# A helical minibinder against a Fluviicola DUF3630 family protein

Target, a DUF3630 family protein from Fluviicola (possibly one domain of it): MENPIKYSYKLRPGYGSDELLIELDGKDQPDELQTDLILILEQNGFKLTELKDIWQNDEWSFIFRSQQGVVLLSRDTVWDFFFLMGENNQADILKLDEILSKNPLFEKLNVNNSDYQ

Starting binder, 77 residues: MSEDKKELVKLLREILSVAEEVLGLSKATVIRLQDRYQTAIEKAPSTPRSLLFVYIRMLRAVKYAYEEYEERRRERQ

Folding the sequences together gives this model.
């Protein structure tokens, strides 16, 4: 039985920034995407250290720690899009891109970097 | 992105630029807010209600960011 693709993501620069981030779309299944992302990170050397429900900003923020530093998983709770971001931690973002690119549930979308300048 | 959404993104960037200058928010904070709310404009239905709601949410986030800045300044005293 084939695993259907459930989620999509982009590896892209932040708007007006040289730093890369991962933008993810759970489509019709954002709660499942959240659960899968947390599991994927924990299975790959990222330890969840803090969960913040920033109710005023419609945001859930999950803070993970690795040997390289910190990665933030951010969820907009109104439109259900997700970001994986690191401050001066590009190594972990590129590692997560490789992990997601090999996961059959995820489809990596093409990006034109000029769209984010 | 529709032409209407492109104009809304332009306005969003102008508002955040003024907020950075007037409220003293860091450039990193402004870039993060721009990323989130420009993405929200892209995702939102193309209705006036939904697009206006994105701006309301952005302004609340600016207020929250300013309040965190003020709280940290007081804690250092």
């Amino acid at each position: 039985m084939e695993n259907p693709i459930k989620y999509s993501y982009k590896l892209r620069p932040g708007y007006g920034s040289d730093e890369l981030l991962i933008e993810l779309d759970g489509k019709d299944q954002p709660d499942e995407l959240q659960t899968d992302l947390i599991l994927i990170l924990e299975q790959n050397g990222f330890k969840l250290t803090e969960l913040k429900d920033i109710w005023q900003n419609d945001e859930w923020s999950f803070i993970f720690r690795s040997q390289q530093g910190v990665v933030l998983l951010s969820r907009d709770t109104v439109w259900d899009f997700f970001f994986l971001m690191g401050e001066n931690n590009q190594a972990d973002i590129l590692k997560l891109d490789e992990i997601l690119s090999k996961n059959p549930l995820f489809e990596k979308l093409n990006v034109n970097n000029s769209d984010y300048q | 992105m529709s032409e209407d959404k492109k104009e809304l993104v332009k306005l969003l960037r102008e508002i955040l630029s003024v907020a950075e200058e007037v409220l003293g928010l860091s450039k990193a904070t402004v870039i993060r807010l721009q990323d989130r709310y420009q993405t929200a404009i892209e995702k939102a239905p193309s209705t006036p209600r939904s697009l206006l709601f994105v701006y309301i949410r952005m302004l609340r986030a600016v207020k929250y960011a300013y309040e965190e800045y003020e709280e940290r300044r007081r804690e250092r005293q």

The binder's second helix lay across target strands bearing Phe81 and Phe83, with charged residues such as Arg12, Glu23 and Asp76 nearby. Target loops contributed Tyr15, Asp58 and Trp79, and the binder's third helix reached the target's stretch from Ile54 to Asp58.

All structures and outcomes here were computed, with each replacement judged by a prediction of the interface and nothing measured. Each step was made on the working design, the best so far, and compared with it.

## The margins of the site

The first step, Ile31Val, shortened a residue on the binder's second helix that only grazed target Tyr15 and Ser17. The ranking barely moved, and the working design stayed as it was. Valine brushed the same two residues, so the missing methyl group had probably contributed little.

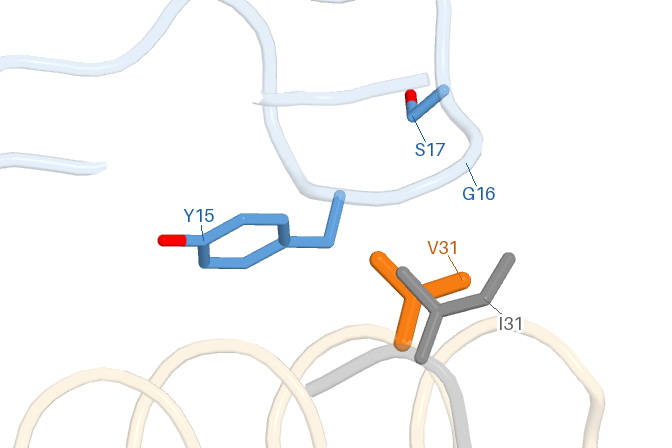
Ile31Val near target Tyr15, Gly16 and Ser17, with the old side chain in gray, the new one in orange and target residues in blue. The close-ups each come from a single predicted structure, whose polar contacts are dashed; the text follows the consensus of the predictions, so the two can differ.

On the third helix, Arg57Phe removed an arginine that formed salt bridges with target Asp58 and Asp76 and rested against Val78. This variant ranked far lower and was dropped. It could not be placed on the target with confidence, so its contacts are unknown, but a bulky, nonpolar ring plausibly made a poor neighbour for two carboxylates.

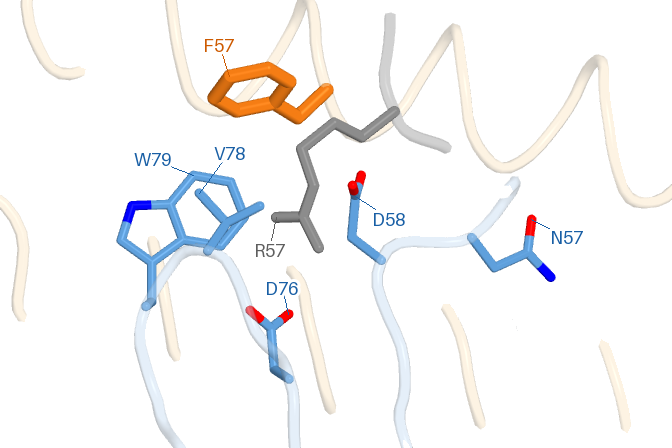
Arg57Phe with target Asp58, Asp76 and Val78.

Ala40Gly took away a second-helix methyl group that lay against target Phe81. The modelled interaction was about as strong as before, and alanine stayed. Glycine only skimmed target Trp79 and Phe81, while binder Tyr37 picked up contacts with target Asn57 and Trp79, perhaps making up the difference.

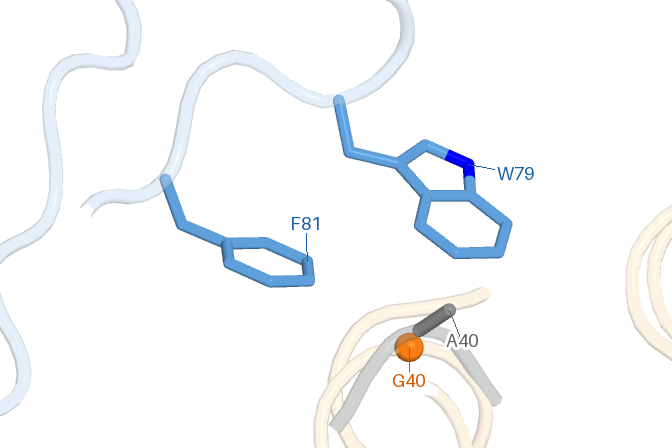
Ala40Gly beside target Trp79 and Phe81.

Ala40Gln/Lys43Asn changed that alanine together with a lysine that paired with target Glu23 and Asp25 and also leaned on Phe81. The pair ranked lower and was discarded. Gln40 hydrogen-bonded to target Asp76 and touched Trp79 and Phe81, whereas Asn43 kept only the Phe81 contact. Either the lost charge or crowding by glutamine could have been responsible.

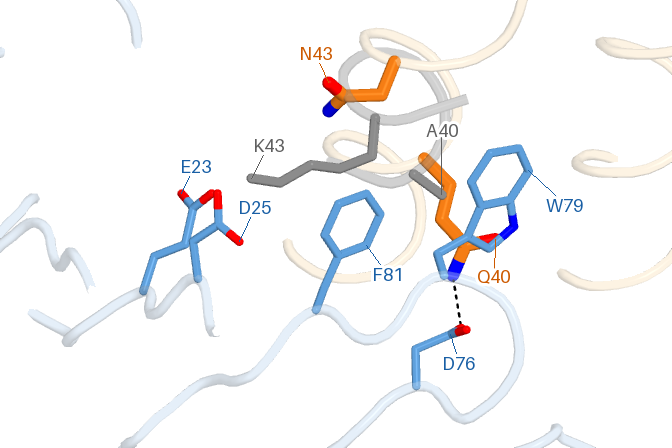
Ala40Gln/Lys43Asn among target Glu23, Asp25, Asp76, Trp79 and Phe81.

## The Tyr15 loop and the phenylalanine patch

Asp35Asn neutralized a second-helix residue that formed a salt bridge with target Arg12, sat against Gly14 and Tyr15, and hydrogen-bonded to the Tyr15 backbone. The modelled interaction got stronger, and this became the working design. Asparagine kept the loop contacts, met Arg12 through a hydrogen bond and added target Leu21. A neutral amide is easier to bury than a carboxylate, which may have outweighed the lost ion pair.

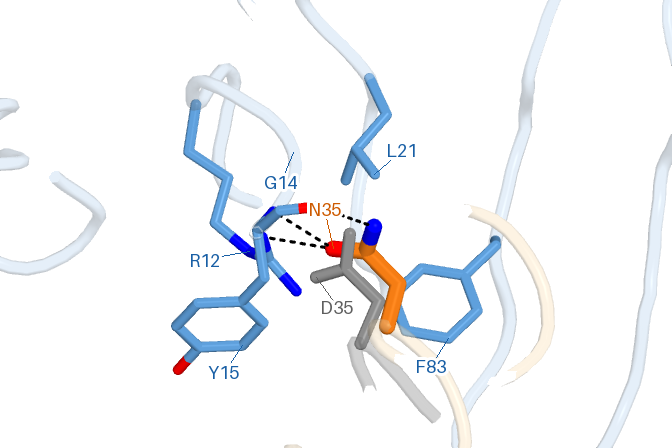
Asp35Asn with target Arg12, Gly14, Tyr15 and Leu21.

Further along the helix, Gln38Phe/Glu42Gly replaced two partners of target Tyr15: the glutamine packed against it and the glutamate hydrogen-bonded to it. The ranking was essentially unchanged, and neither replacement was adopted. Phe38 still lay against the tyrosine, while Gly42 had no lasting contact. The glutamate's bond seemed dispensable in this pairing, although opposing effects could have cancelled.

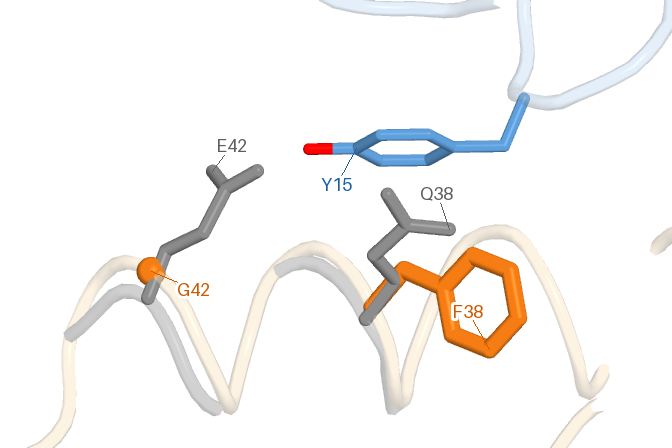
Gln38Phe/Glu42Gly beside target Tyr15.

Thr39Val exchanged a hydroxyl for a methyl on a residue that hydrogen-bonded to target Arg12 and sat on Phe81 and Phe83. The variant ranked higher and was carried forward. Valine kept both aromatic contacts and gave up the hydrogen bond, and binder Lys43 lost its salt bridge to target Glu23. A wholly nonpolar side chain of the same shape probably suited the two rings better.

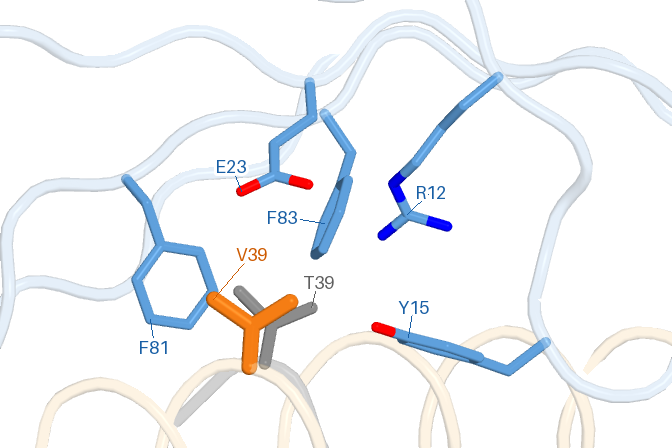
Thr39Val with target Arg12, Phe81 and Phe83.

## The acidic pocket and the adjoining strands

Arg36Glu reversed the charge of a second-helix residue that formed salt bridges with target Glu59 and Asp76, hydrogen-bonded to the backbone of Asn57 and Asp58, and touched Phe81. The modelled interaction became much weaker, so the replacement was rejected. Glutamate touched target Phe83 but had none of those polar bonds, and it sat close to Glu59. Repulsion and the loss of a hydrogen-bond donor were the likely causes.

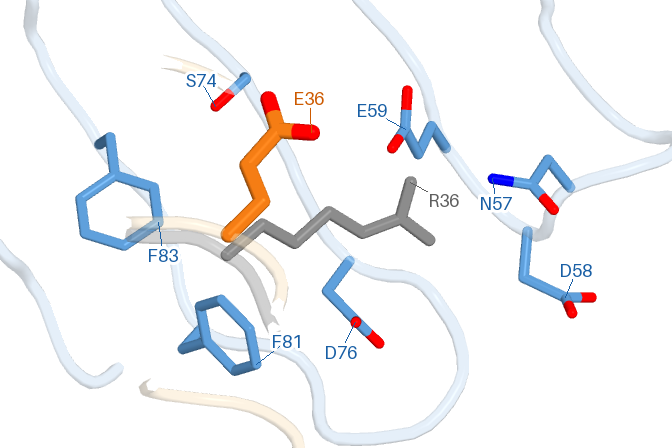
Arg36Glu near target Asn57, Asp58, Glu59, Asp76 and Phe83.

Arg36Lys put a different cation in place of the same arginine, with its backbone bonds and two salt bridges. This ranked higher and became the working design. Lysine kept the bonds to the target's Asn57 and Asp58 backbone and the bridge to Asp76, though not the one to Glu59. Binder Arg60 also gained a bond to the backbone of target Trp55. The compact ammonium group may have fitted the pocket better while preserving the charge.

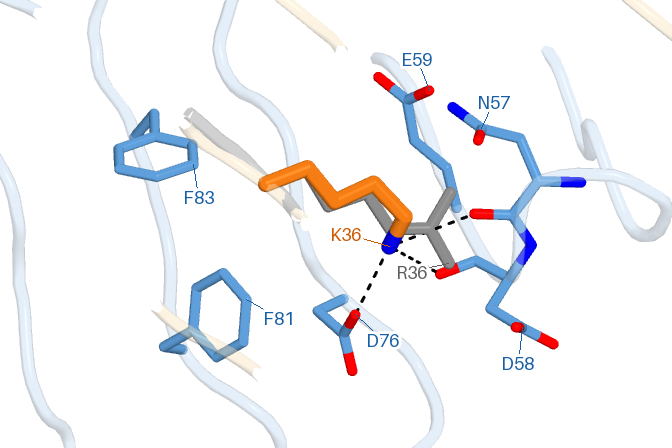
Arg36Lys with target Asn57, Asp58, Glu59 and Asp76.

Arg57His returned to the third helix, where the arginine by then bridged only to target Asp58. The modelled interaction held about level, and arginine was retained. Histidine lay against Asp58 and hydrogen-bonded to it, as binder Tyr37 now did too. In this background, a polar partner for the aspartate seemed sufficient without a full positive charge.

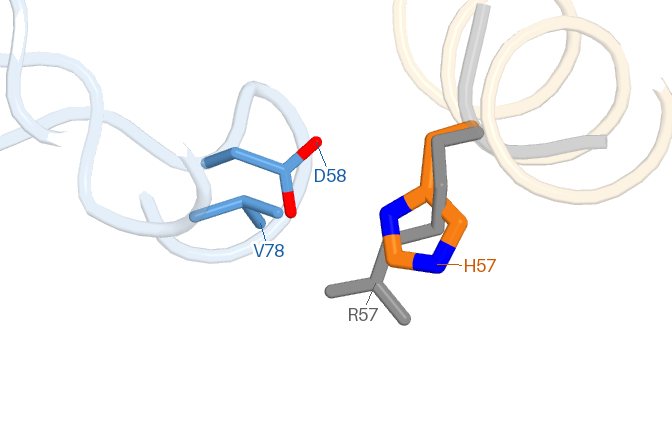
Arg57His beside target Asp58 and Val78.

Val39Tyr placed a large ring where valine nestled against target Glu23, Phe81 and Phe83. The design ranked far lower, and valine stayed. Tyrosine touched all three and added a hydrogen bond to Glu23, but binder Asn35 lost contact with target Phe83, and binder Lys43 with target Asp25 and Trp79. The extra bulk probably disturbed the seating of the helix.

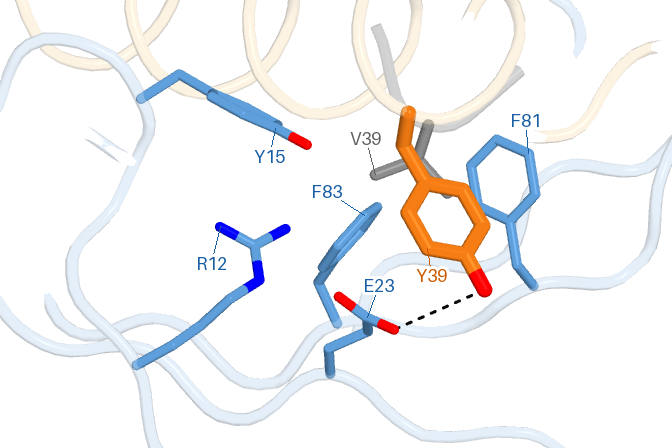
Val39Tyr with target Glu23, Phe81 and Phe83.

Arg57Lys again altered the binder's salt bridge to target Asp58. It made no real difference to the ranking and was not kept. Lysine preserved the bridge, though a few other third-helix contacts disappeared. Taken with histidine and phenylalanine, this suggested that the position accepted various side chains able to bond to a carboxylate.

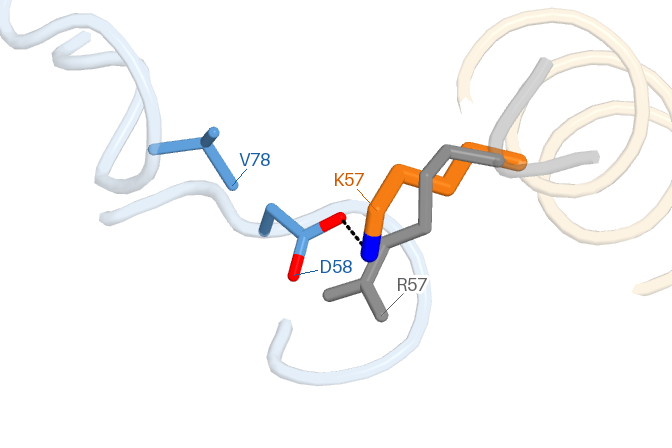
Arg57Lys beside target Asp58 and Val78.

## Along the second helix and the loop beyond it

Asn35His replaced the amide that hydrogen-bonded to target Arg12 and the Tyr15 backbone while packing against Gly14, Tyr15 and Phe83. The modelled interaction weakened sharply, and the working design was left alone. Histidine kept the loop contacts and reached target Leu21, but lost Arg12 and Phe83. The ring may have been too large to satisfy the loop and the arginine at once.

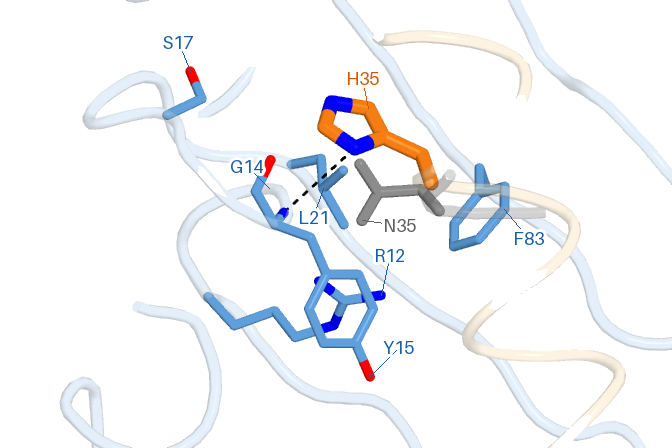
Asn35His among target Arg12, Gly14, Tyr15, Leu21 and Phe83.

In the binder loop after the second helix, Ala44Arg lengthened a residue that rested on target Trp79. It ranked lower and was set aside. Arginine still touched the tryptophan but found no charged partner, and binder Lys43 lost its own contact with that ring. The long side chain may have crowded its neighbour.

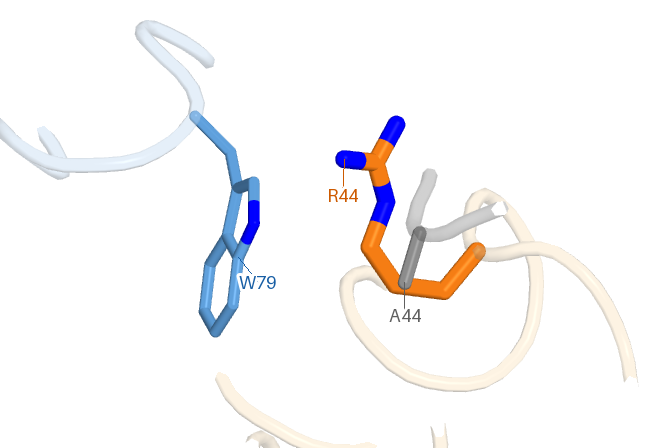
Ala44Arg beside target Trp79.

Asn35Asp/Val39Leu restored the charge at the position bonded to target Arg12 and the Tyr15 backbone, and enlarged the valine on target Glu23, Phe81 and Phe83. This combination ranked far lower and was abandoned. Asp35 regained its salt bridge and Leu39 touched the same residues as valine, but binder Ala40, Glu42 and Lys43 each lost a contact. Aspartate had already ranked below asparagine, and leucine may have added crowding, though their shares could not be separated.

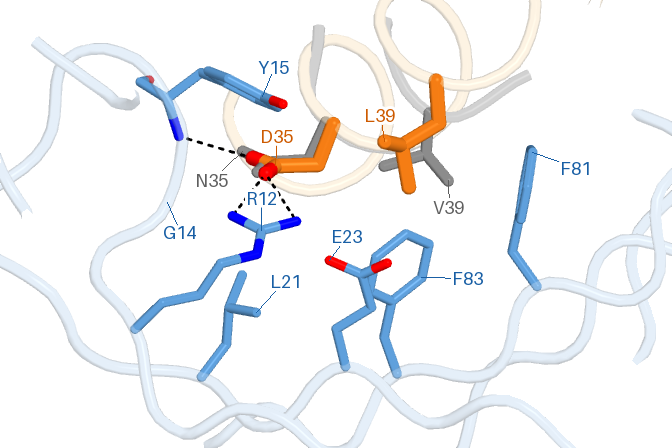
Asn35Asp/Val39Leu with target Arg12, Tyr15, Glu23, Phe81 and Phe83.

Gln38Gly/Val39Ala trimmed both the glutamine on target Tyr15 and the valine on Glu23, Phe81 and Phe83. The modelled interaction was much weaker, so both original residues stayed. Gly38 made a backbone hydrogen bond to Tyr15 and Ala39 still touched both phenylalanines, but binder residues 31, 34 and 35 lost contacts with the Tyr15 loop. Thinner packing or glycine's tendency to loosen a helix might explain this; neither replacement was tried alone.

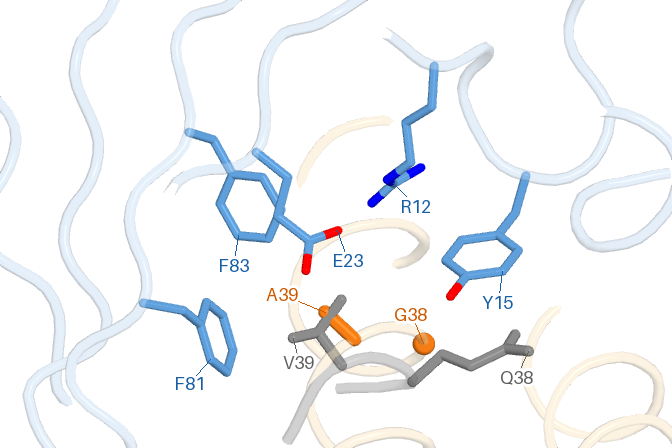
Gln38Gly/Val39Ala with target Tyr15, Glu23, Phe81 and Phe83.

Ile31Phe/Val54Ile enlarged a second-helix isoleucine that touched target Ser17 and a third-helix valine that touched target Trp79. The pair ranked higher and became the working design. Phe31 spread across target Gly14, Ser17, Glu19, Leu21 and Met85, whereas Ile54 had no persistent contact with the target. Filling that surface was a plausible source of the gain, but an indirect contribution from Ile54 could not be excluded.

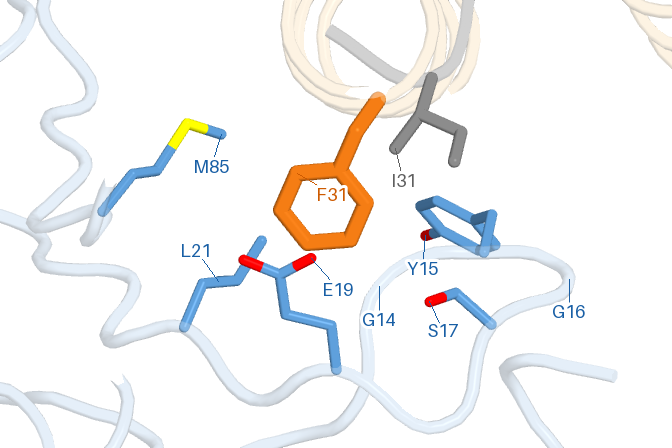
Ile31Phe with target Gly14, Ser17, Glu19, Leu21 and Met85.

## The resulting complex

The best design carried Ile31Phe/Asp35Asn/Arg36Lys/Thr39Val/Val54Ile. It ranked far higher than the starting binder, and its interface was predicted with confidence.

Final binder: MSEDKKELVKLLREILSVAEEVLGLSKATVFRLQNKYQVAIEKAPSTPRSLLFIYIRMLRAVKYAYEEYEERRRERQ

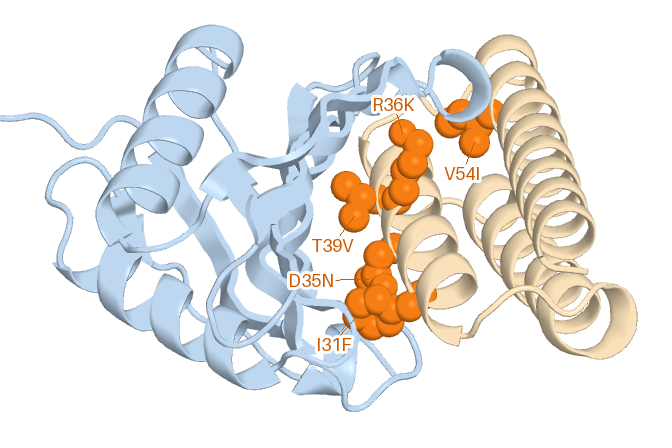
The whole final complex, with the target in pale blue, the binder in pale orange and the side chains that differ from the start as orange spheres.

## What this target wants from a binder

The predictions favor an interface carried by binder positions 35, 36 and 39. Position 35 did best with asparagine, a small neutral amide bonding to both target Arg12 and the Tyr15 backbone. Position 36 called for a cation at target Asp76 and the Asn57 and Asp58 backbone, with lysine ahead of arginine. Position 39 preferred valine, compact and nonpolar, over target Phe81 and Phe83.

Around that core, the predictions favor a positive or hydrogen-bonding residue at binder position 57 facing target Asp58, and alanine over arginine at 44 beside target Trp79. Phenylalanine at 31 is promising for the surface around target Leu21 and Met85, although it was seen only together with Ile54.

The predictions argue against an acid at binder position 36, histidine at 35, tyrosine at 39 and phenylalanine at 57. Leucine and alanine at 39 are suspect too, but were tried only in pairs. Extra polar bonds were a poor guide on their own: the replacements kept at 35, 36 and 39 each gave up a salt bridge or hydrogen bond, and each strengthened the modelled interaction.